# Substitutions in a minibinder against a PEP-CTERM sorting domain-containing protein

The starting design is a 65-residue minibinder with five strands, and it has no reliably modelled position on its target, a PEP-CTERM sorting domain-containing protein from a Planctomycetota bacterium.

Target sequence: MRLSMTCLLLVGVLVAGSTEAQTTGFPGFNDYTITGLGSGSTSCTALTFATPVTLNFQISTAGPGRVVYLMASDLPCFPGTFTGFTCQGTTFDLIWTPSFFFTPLPLTGPFGFTGTSLAVPPLLAPFRFSTQCAIIDPGCAGLVLFTQAYEVILI

Starting binder: MDIEFLYDEDGYLDKKIFVFKSGIVLAQDFSDPDNVKMAIYNEDKFDEKIIEKYPKREKIENLPF

Computed backbone of the complex, before any changes:
């Protein structure tokens, strides 16, 4: 029920801009790649991988020592799910559920990178998830900086 | 979908196991909270005896995924 009220509010904001919540990755700031794909992309780009595959989640930030969270949802990617109190107009583009996946990554190294890997075996069924990273950046005055999000499809 | 939360003897979250309706299992290991490890399995390759090793555990069942 509360989700329908959020949808109504989004309609009311359409006049404010076509720039609604399409977070774009920028290397050296908030860029998120998966197995070398998607650098500089706009949120909710779909990436399809045949299994088996190793997914390399890599995040490029503005410098060392940033805290980065890897987030995932089993619901579709939705640009602009949350647009308030974020750095540089970036948006949270996942739909929260009780199964929402929220995991800290290692602190960014000397060149501002962090990441993790997931070795995916040959799957017996297709599997889809949406994913995005959140960055705590000192230049953002305590606000969250989001990367672009992806729809990931494993076949 | 079912989610198992597996706690260590001190009550800290040690593992989180997602069992999807598709037969995919995603496992997280929180034994190092600064370096959470992940693995993904087809259900027939996942050893459910791991869950039985955790007397302190919670389960959320029958999520719509």

All structures and effects on binding are computed, reflecting a prediction model's assessment of the interface rather than any measurement. Each round makes substitutions in the reference, the best binder so far.

## The binder's strands and the target's Ser99 loop

Round 1 combines E4Y, M38I, N42A and L63V, and ranks worse than the starting design. The substitutions lie in strand 1 (position 4), strand 4 (38 and 42) and strand 5 (63). Neither binder is placed with confidence, so contacts cannot explain the difference.

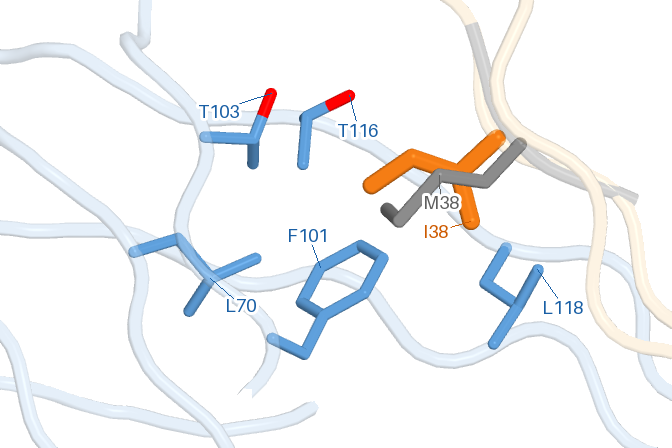
M38I near target Leu70, Phe101 and Leu118, with the old side chain gray, the new one orange and target residues blue. The close-ups each come from a single predicted structure, whose polar contacts are dashed; the text goes by what most predictions agree on, which may be fewer bonds.

In round 2, F18P is predicted to stabilize the complex. A defined pose emerges, with binder Pro18, in strand 2, resting against Ser99 in a target loop. Proline is compact and restricts the backbone, which may help this particular sequence settle beside the loop. The variant becomes the reference.

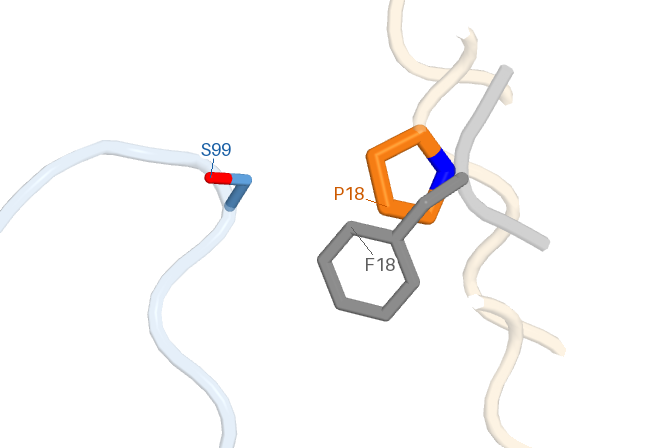
F18P beside target Ser99.

Round 3 tests I24Y, which ranks far worse. Binder Ile24, in strand 3, lies against target Leu123 and Phe127, whereas the tyrosine variant cannot be placed reliably. A longer ring with a polar tip probably fits this hydrophobic patch poorly.

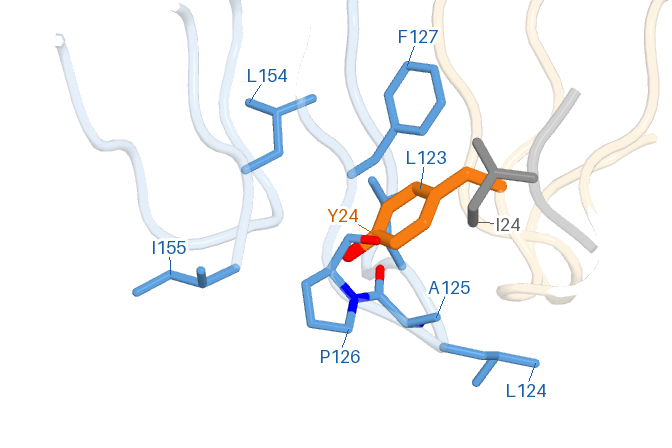
I24Y laid onto the earlier pose, near target Leu123, Ala125 and Phe127.

I3D and M38I, paired in round 4, are expected to hurt. In the reference, binder Ile3 of strand 1 meets target Pro98 and Ser99, while Met38 reaches target Phe101 and Leu118. The pose becomes uncertain, and either the new charge at position 3 or the shorter, branched side chain at 38 could be responsible.

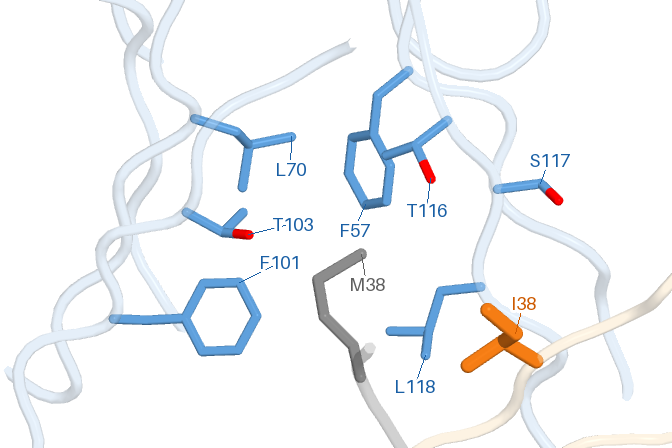
M38I laid onto the earlier pose, near target Phe57, Phe101 and Leu118.

## Around target Asp74 and Phe101

Round 5 introduces F20Y and D34S, together predicted to be strongly beneficial. Binder Phe20, in strand 2, already lies against target Asp74 and Phe127. Tyrosine keeps that packing and adds a hydrogen bond to Asp74, as suits a site with a carboxylate beside an aromatic ring. In a binder loop, Ser34 grazes target Pro104 where Asp34 had no lasting contact, and binder Phe65 now meets target Leu75. The hydrogen bond is an attractive explanation, although neither substitution is tested alone. Both enter the reference.

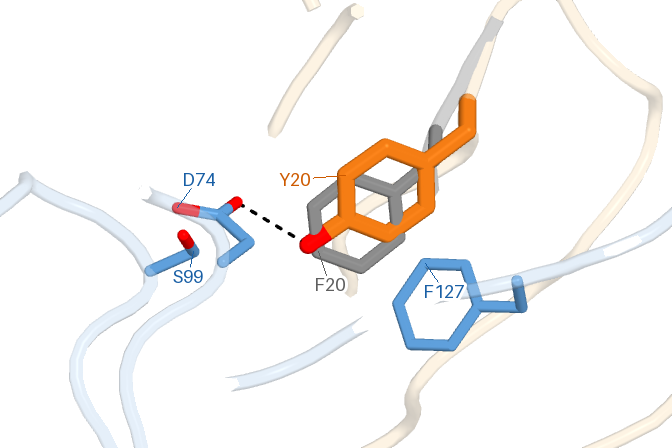
F20Y with target Asp74, Ser99 and Phe127.

With P18F and Q28I, round 6 ranks much worse. Binder Phe18 still touches target Ser99. In strand 3, Ile28 keeps the contact that Gln28 made with target Phe101, but its hydrocarbon side chain cannot reproduce the hydrogen bond to the Ser99 backbone. Binder Ile3 and Lys16 also leave Ser99, and Lys16 loses its hydrogen bond to the backbone of target Phe100.

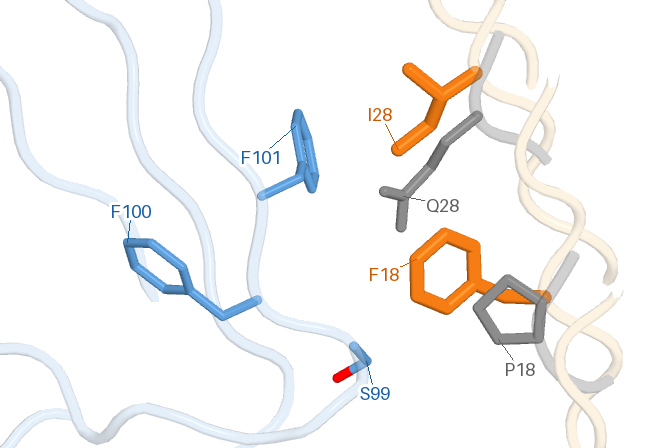
Q28I and P18F beside target Ser99, Phe100 and Phe101.

Round 7 isolates P18F, which is predicted to destabilize the complex substantially. The ring meets target Phe101 instead of Ser99. Binder Lys16 again loses its hold on Ser99 and Phe100, and binder Leu26 parts from target Phe127. With these neighbors, the larger residue appears to disturb the surrounding contacts.

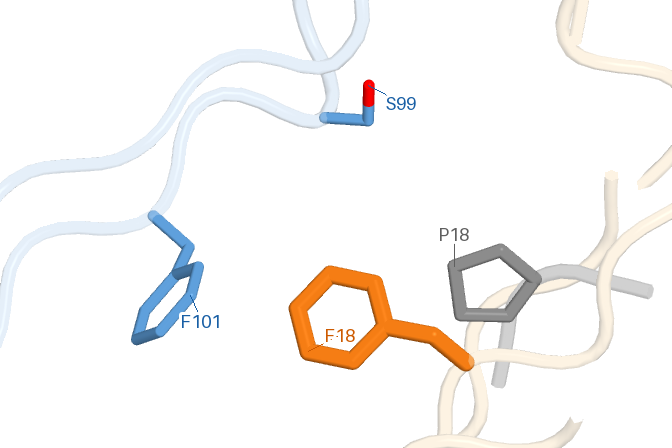
P18F with target Ser99 and Phe101.

Q28I and F65D make up round 8 and are expected to hurt considerably. The pair removes the amide that bonds to target Ser99 and replaces the binder's terminal ring, which lay against target Leu75, with a charged group. No dependable pose remains, and the two effects cannot be separated.

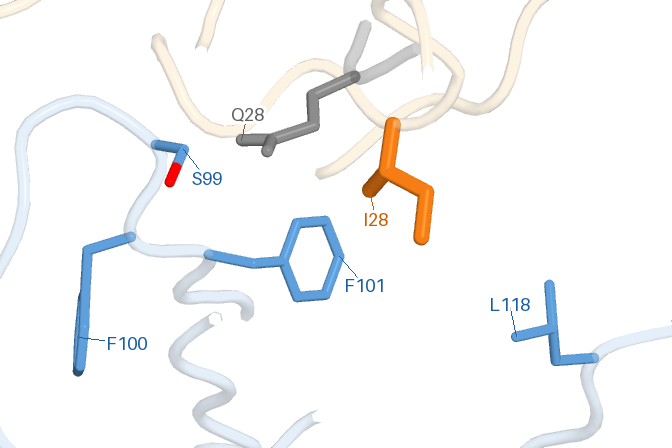
Q28I laid onto the earlier pose, near target Ser99, Phe101 and Leu118.

## Strands 3 and 4 on the target's hydrophobic face

Round 9, with I40S and L63I, is predicted to be highly deleterious. Binder Ile40, in strand 4, sits among target Leu118, Val120, Leu123 and Phe127, whereas Leu63 only brushes target Pro98. The variant's placement is uncertain. A small, polar serine in that hydrophobic cluster is the likelier cause, though it is not tested separately.

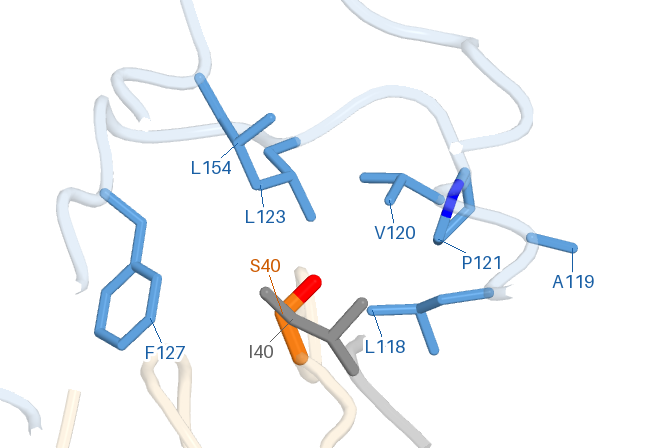
I40S laid onto the earlier pose, among target Leu118, Val120, Leu123 and Phe127.

A39S ranks worse in round 10. Alanine and serine at this strand 4 position both make only glancing contact with target Leu118, so the contacts do not account for the result.

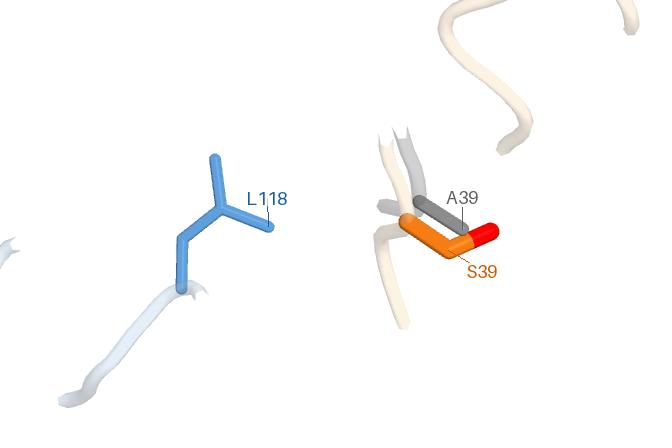
A39S beside target Leu118.

Round 11 brings together Q28F, S34D, M38F and N42P, and ranks far below the reference. Binder Asn42 hydrogen-bonds to the backbone of target Pro122 and Leu124 and lies against Leu123 and Leu124. Proline cannot donate such bonds, nor can Phe28 replace the bond to target Ser99. With position 38 enlarged and Asp34 restored as well, the loss of a defined pose has no single evident cause.

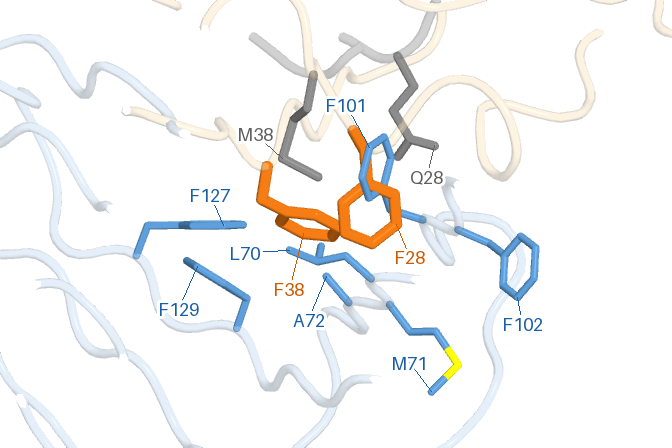
M38F and Q28F laid onto the earlier pose, near target Leu70, Phe101, Phe127 and Phe129.

On its own in round 12, M38F is expected to hurt greatly. Flexible Met38 fits against target Phe101 and Leu118, but the model cannot place the phenylalanine variant with confidence. A rigid ring may be hard to accommodate alongside the binder's present side chains.

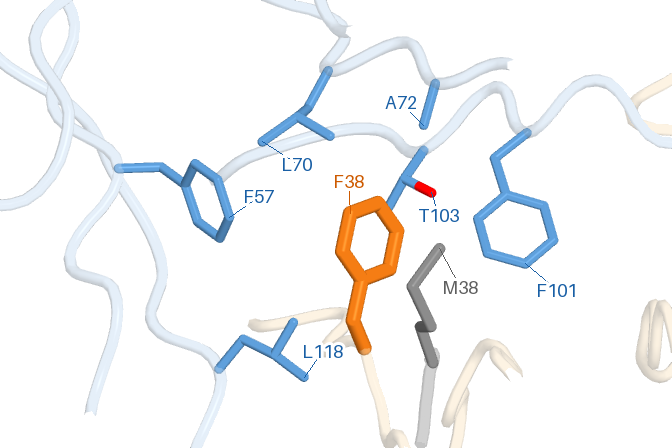
M38F near target Phe57, Leu70, Phe101 and Leu118.

Round 13 tests Q28I alone, and the complex is predicted to be much less stable. The pose is again unresolved. Isoleucine is chemically suited to target Phe101, so the result suggests that this reference relies on glutamine's hydrogen bond to the Ser99 backbone.

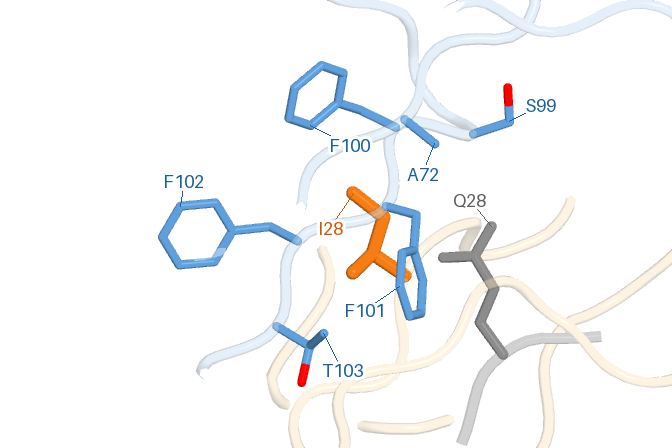
Q28I laid onto the earlier pose, near target Ser99, Phe100 and Phe101.

In round 14, L26I, V36I, Y41L and N42R are predicted to be strongly deleterious. Binder Leu26, in strand 3, contacts target Phe127. Val36, in a loop, meets target Phe101 and Thr103 and forms a backbone hydrogen bond to the latter, while Tyr41 of strand 4 skims target Pro121 and Leu123. The variant has no settled placement. Arginine may be too long to reproduce the Asn42 hydrogen bonds, but any of the substitutions could contribute.

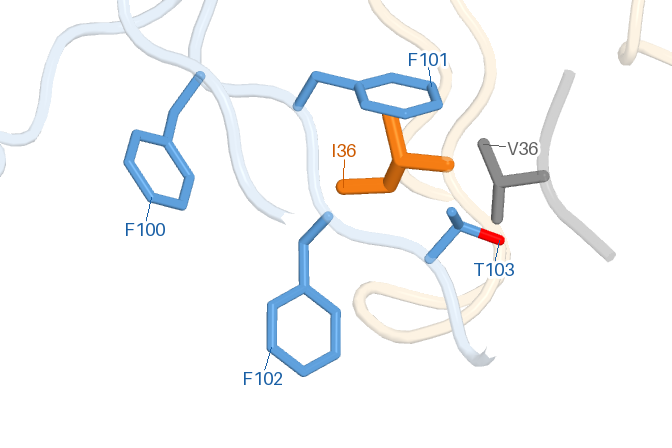
V36I laid onto the earlier pose, near target Phe101, Phe102 and Thr103.

## The aromatic contacts and the binder's C-terminus

Y20F, M38I, N42P and P64D rank far worse in round 15. The set removes the hydroxyl that bonds to target Asp74 and the amide that bonds to the target's Pro122 and Leu124 backbone, and it shortens the side chain facing target Phe101. Binder Pro64, in the terminal loop, had no persistent contact. The lost polar anchors may explain why the pose becomes unreliable.

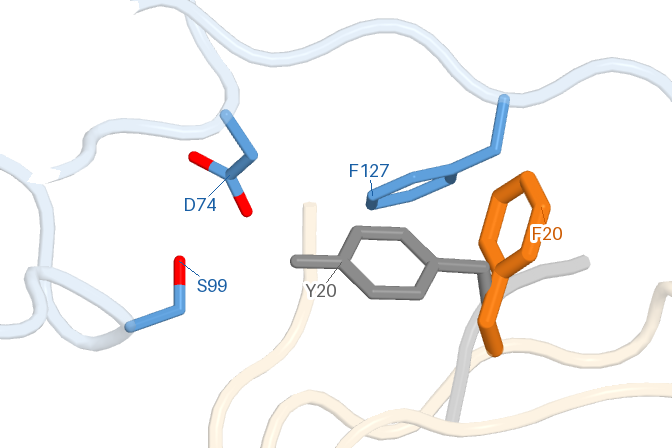
Y20F laid onto the earlier pose, near target Asp74, Ser99 and Phe127.

Round 16 pairs Y20W with F65Y, and a large destabilization is predicted. Tryptophan is bulkier than binder Tyr20 and lacks its hydroxyl for target Asp74, while Tyr65 adds polarity to the ring that met target Leu75. Either could underlie the failure to find a convincing pose.

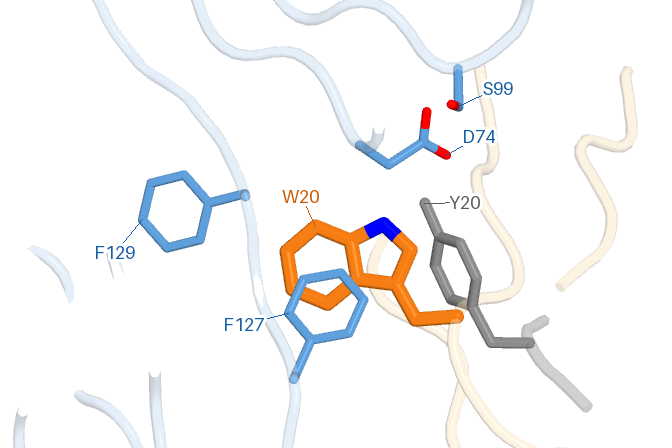
Y20W laid onto the earlier pose, near target Asp74, Phe127 and Phe129.

Round 17 combines P18F, Q28I, M38F and F65D, and is expected to help. Binder Phe18 lies against target Pro98 and Ser99. Ile28 gives up the Ser99 hydrogen bond but stays on target Phe101, and Phe38 adds target Phe57 to its contacts with Phe101 and Leu118. Binder Phe30 now reaches Phe101, and Ile40 reaches target Phe129. Meanwhile, Asp65 makes no lasting contact, and binder Met1 and Ile3 withdraw from the target's Ser99 loop.

P18F, Q28I and M38F each rank far worse alone, so their effects depend on context. Together with F65D, they may permit a rearrangement in which broader hydrophobic packing outweighs the lost hydrogen bond. The whole set enters the reference.

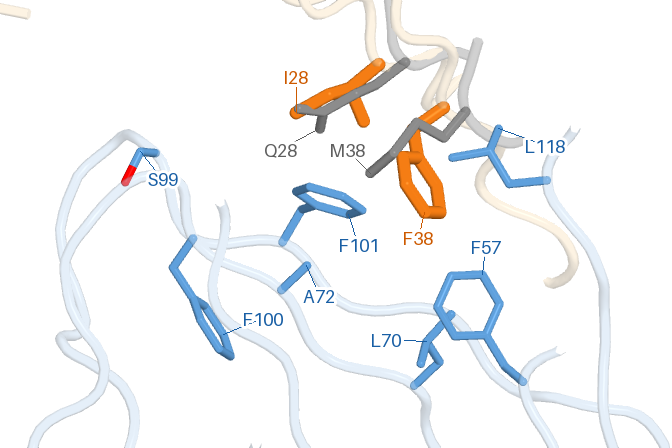
M38F and Q28I with target Phe57, Ser99, Phe101 and Leu118.

I24R, I28F, V36A and N42D, in round 18, are predicted to be highly deleterious. Binder Arg24 loses the isoleucine's contacts with target Leu123, Ala125 and Phe127, and Ala36 disengages from target Thr103. Asp42, whose carboxylate cannot donate hydrogen bonds, leaves the target's Pro122 to Leu124 loop. Phe28 stays on target Phe101, but the pose shifts. Binder Phe38 trades target Phe57 for Phe129, Tyr20 leaves Phe127, and Phe30 leaves Phe101. Charge along this largely nonpolar edge is a plausible contributor.

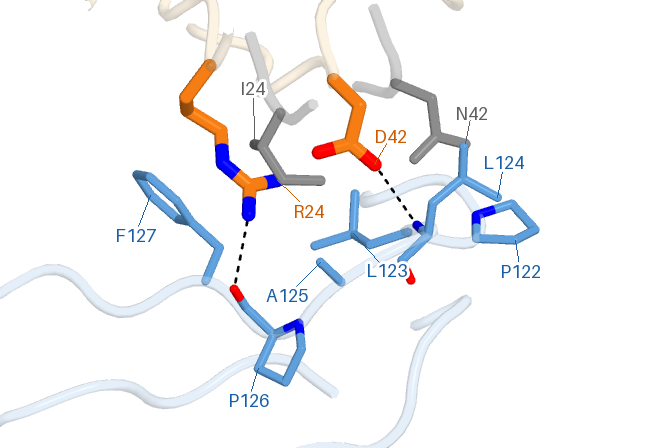
I24R and N42D near target Pro122, Leu123, Leu124 and Phe127.

## The modelled interface

The best design is that of round 17, which ranks far better than the start and has a confidently predicted interface. It carries F20Y, Q28I, D34S, M38F and F65D, with position 18 back to its original phenylalanine.

Final binder: MDIEFLYDEDGYLDKKIFVYKSGIVLAIDFSDPSNVKFAIYNEDKFDEKIIEKYPKREKIENLPD

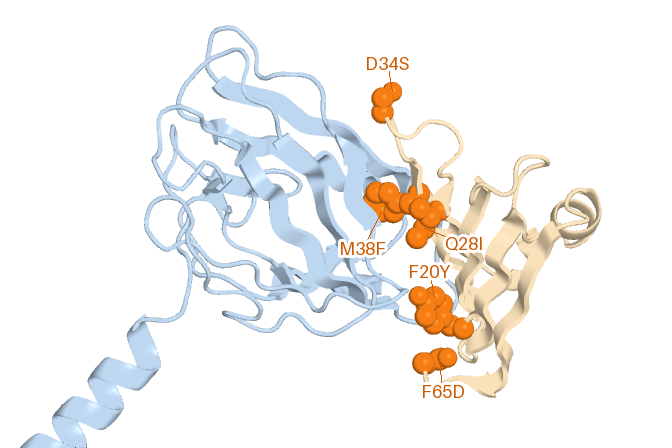
The final complex, with the target pale blue, the binder pale orange and side chains that differ from the start as orange spheres.

The predictions favor a hydrophobic binder face edged with hydrogen bonds. Binder Ile28, Phe30 and Phe38 gather around target Phe101, with Phe38 extending to Phe57 and Leu118. Aliphatic Ile24 and Ile40 cover target Leu123 and Phe127, and Phe18 rests on target Pro98 and Ser99. At the margins, the favored groups are a tyrosine at 20 for target Asp74, an asparagine at 42 for the target's Pro122 and Leu124 backbone, and a lysine at 16 for the backbone of target Pro98. Binder Val36 adds packing and a backbone hydrogen bond to target Thr103.

The predictions disfavor tyrosine at binder position 24 and serine at 39. On the weaker evidence of combined substitutions, they also disfavor charge at 24, a small polar residue at 40, and replacement of Tyr20 or Asn42. Positions 18, 28 and 38 are best chosen together, since Phe18, Ile28 and Phe38 are favored as a set, alongside Asp65, and disfavored when introduced singly.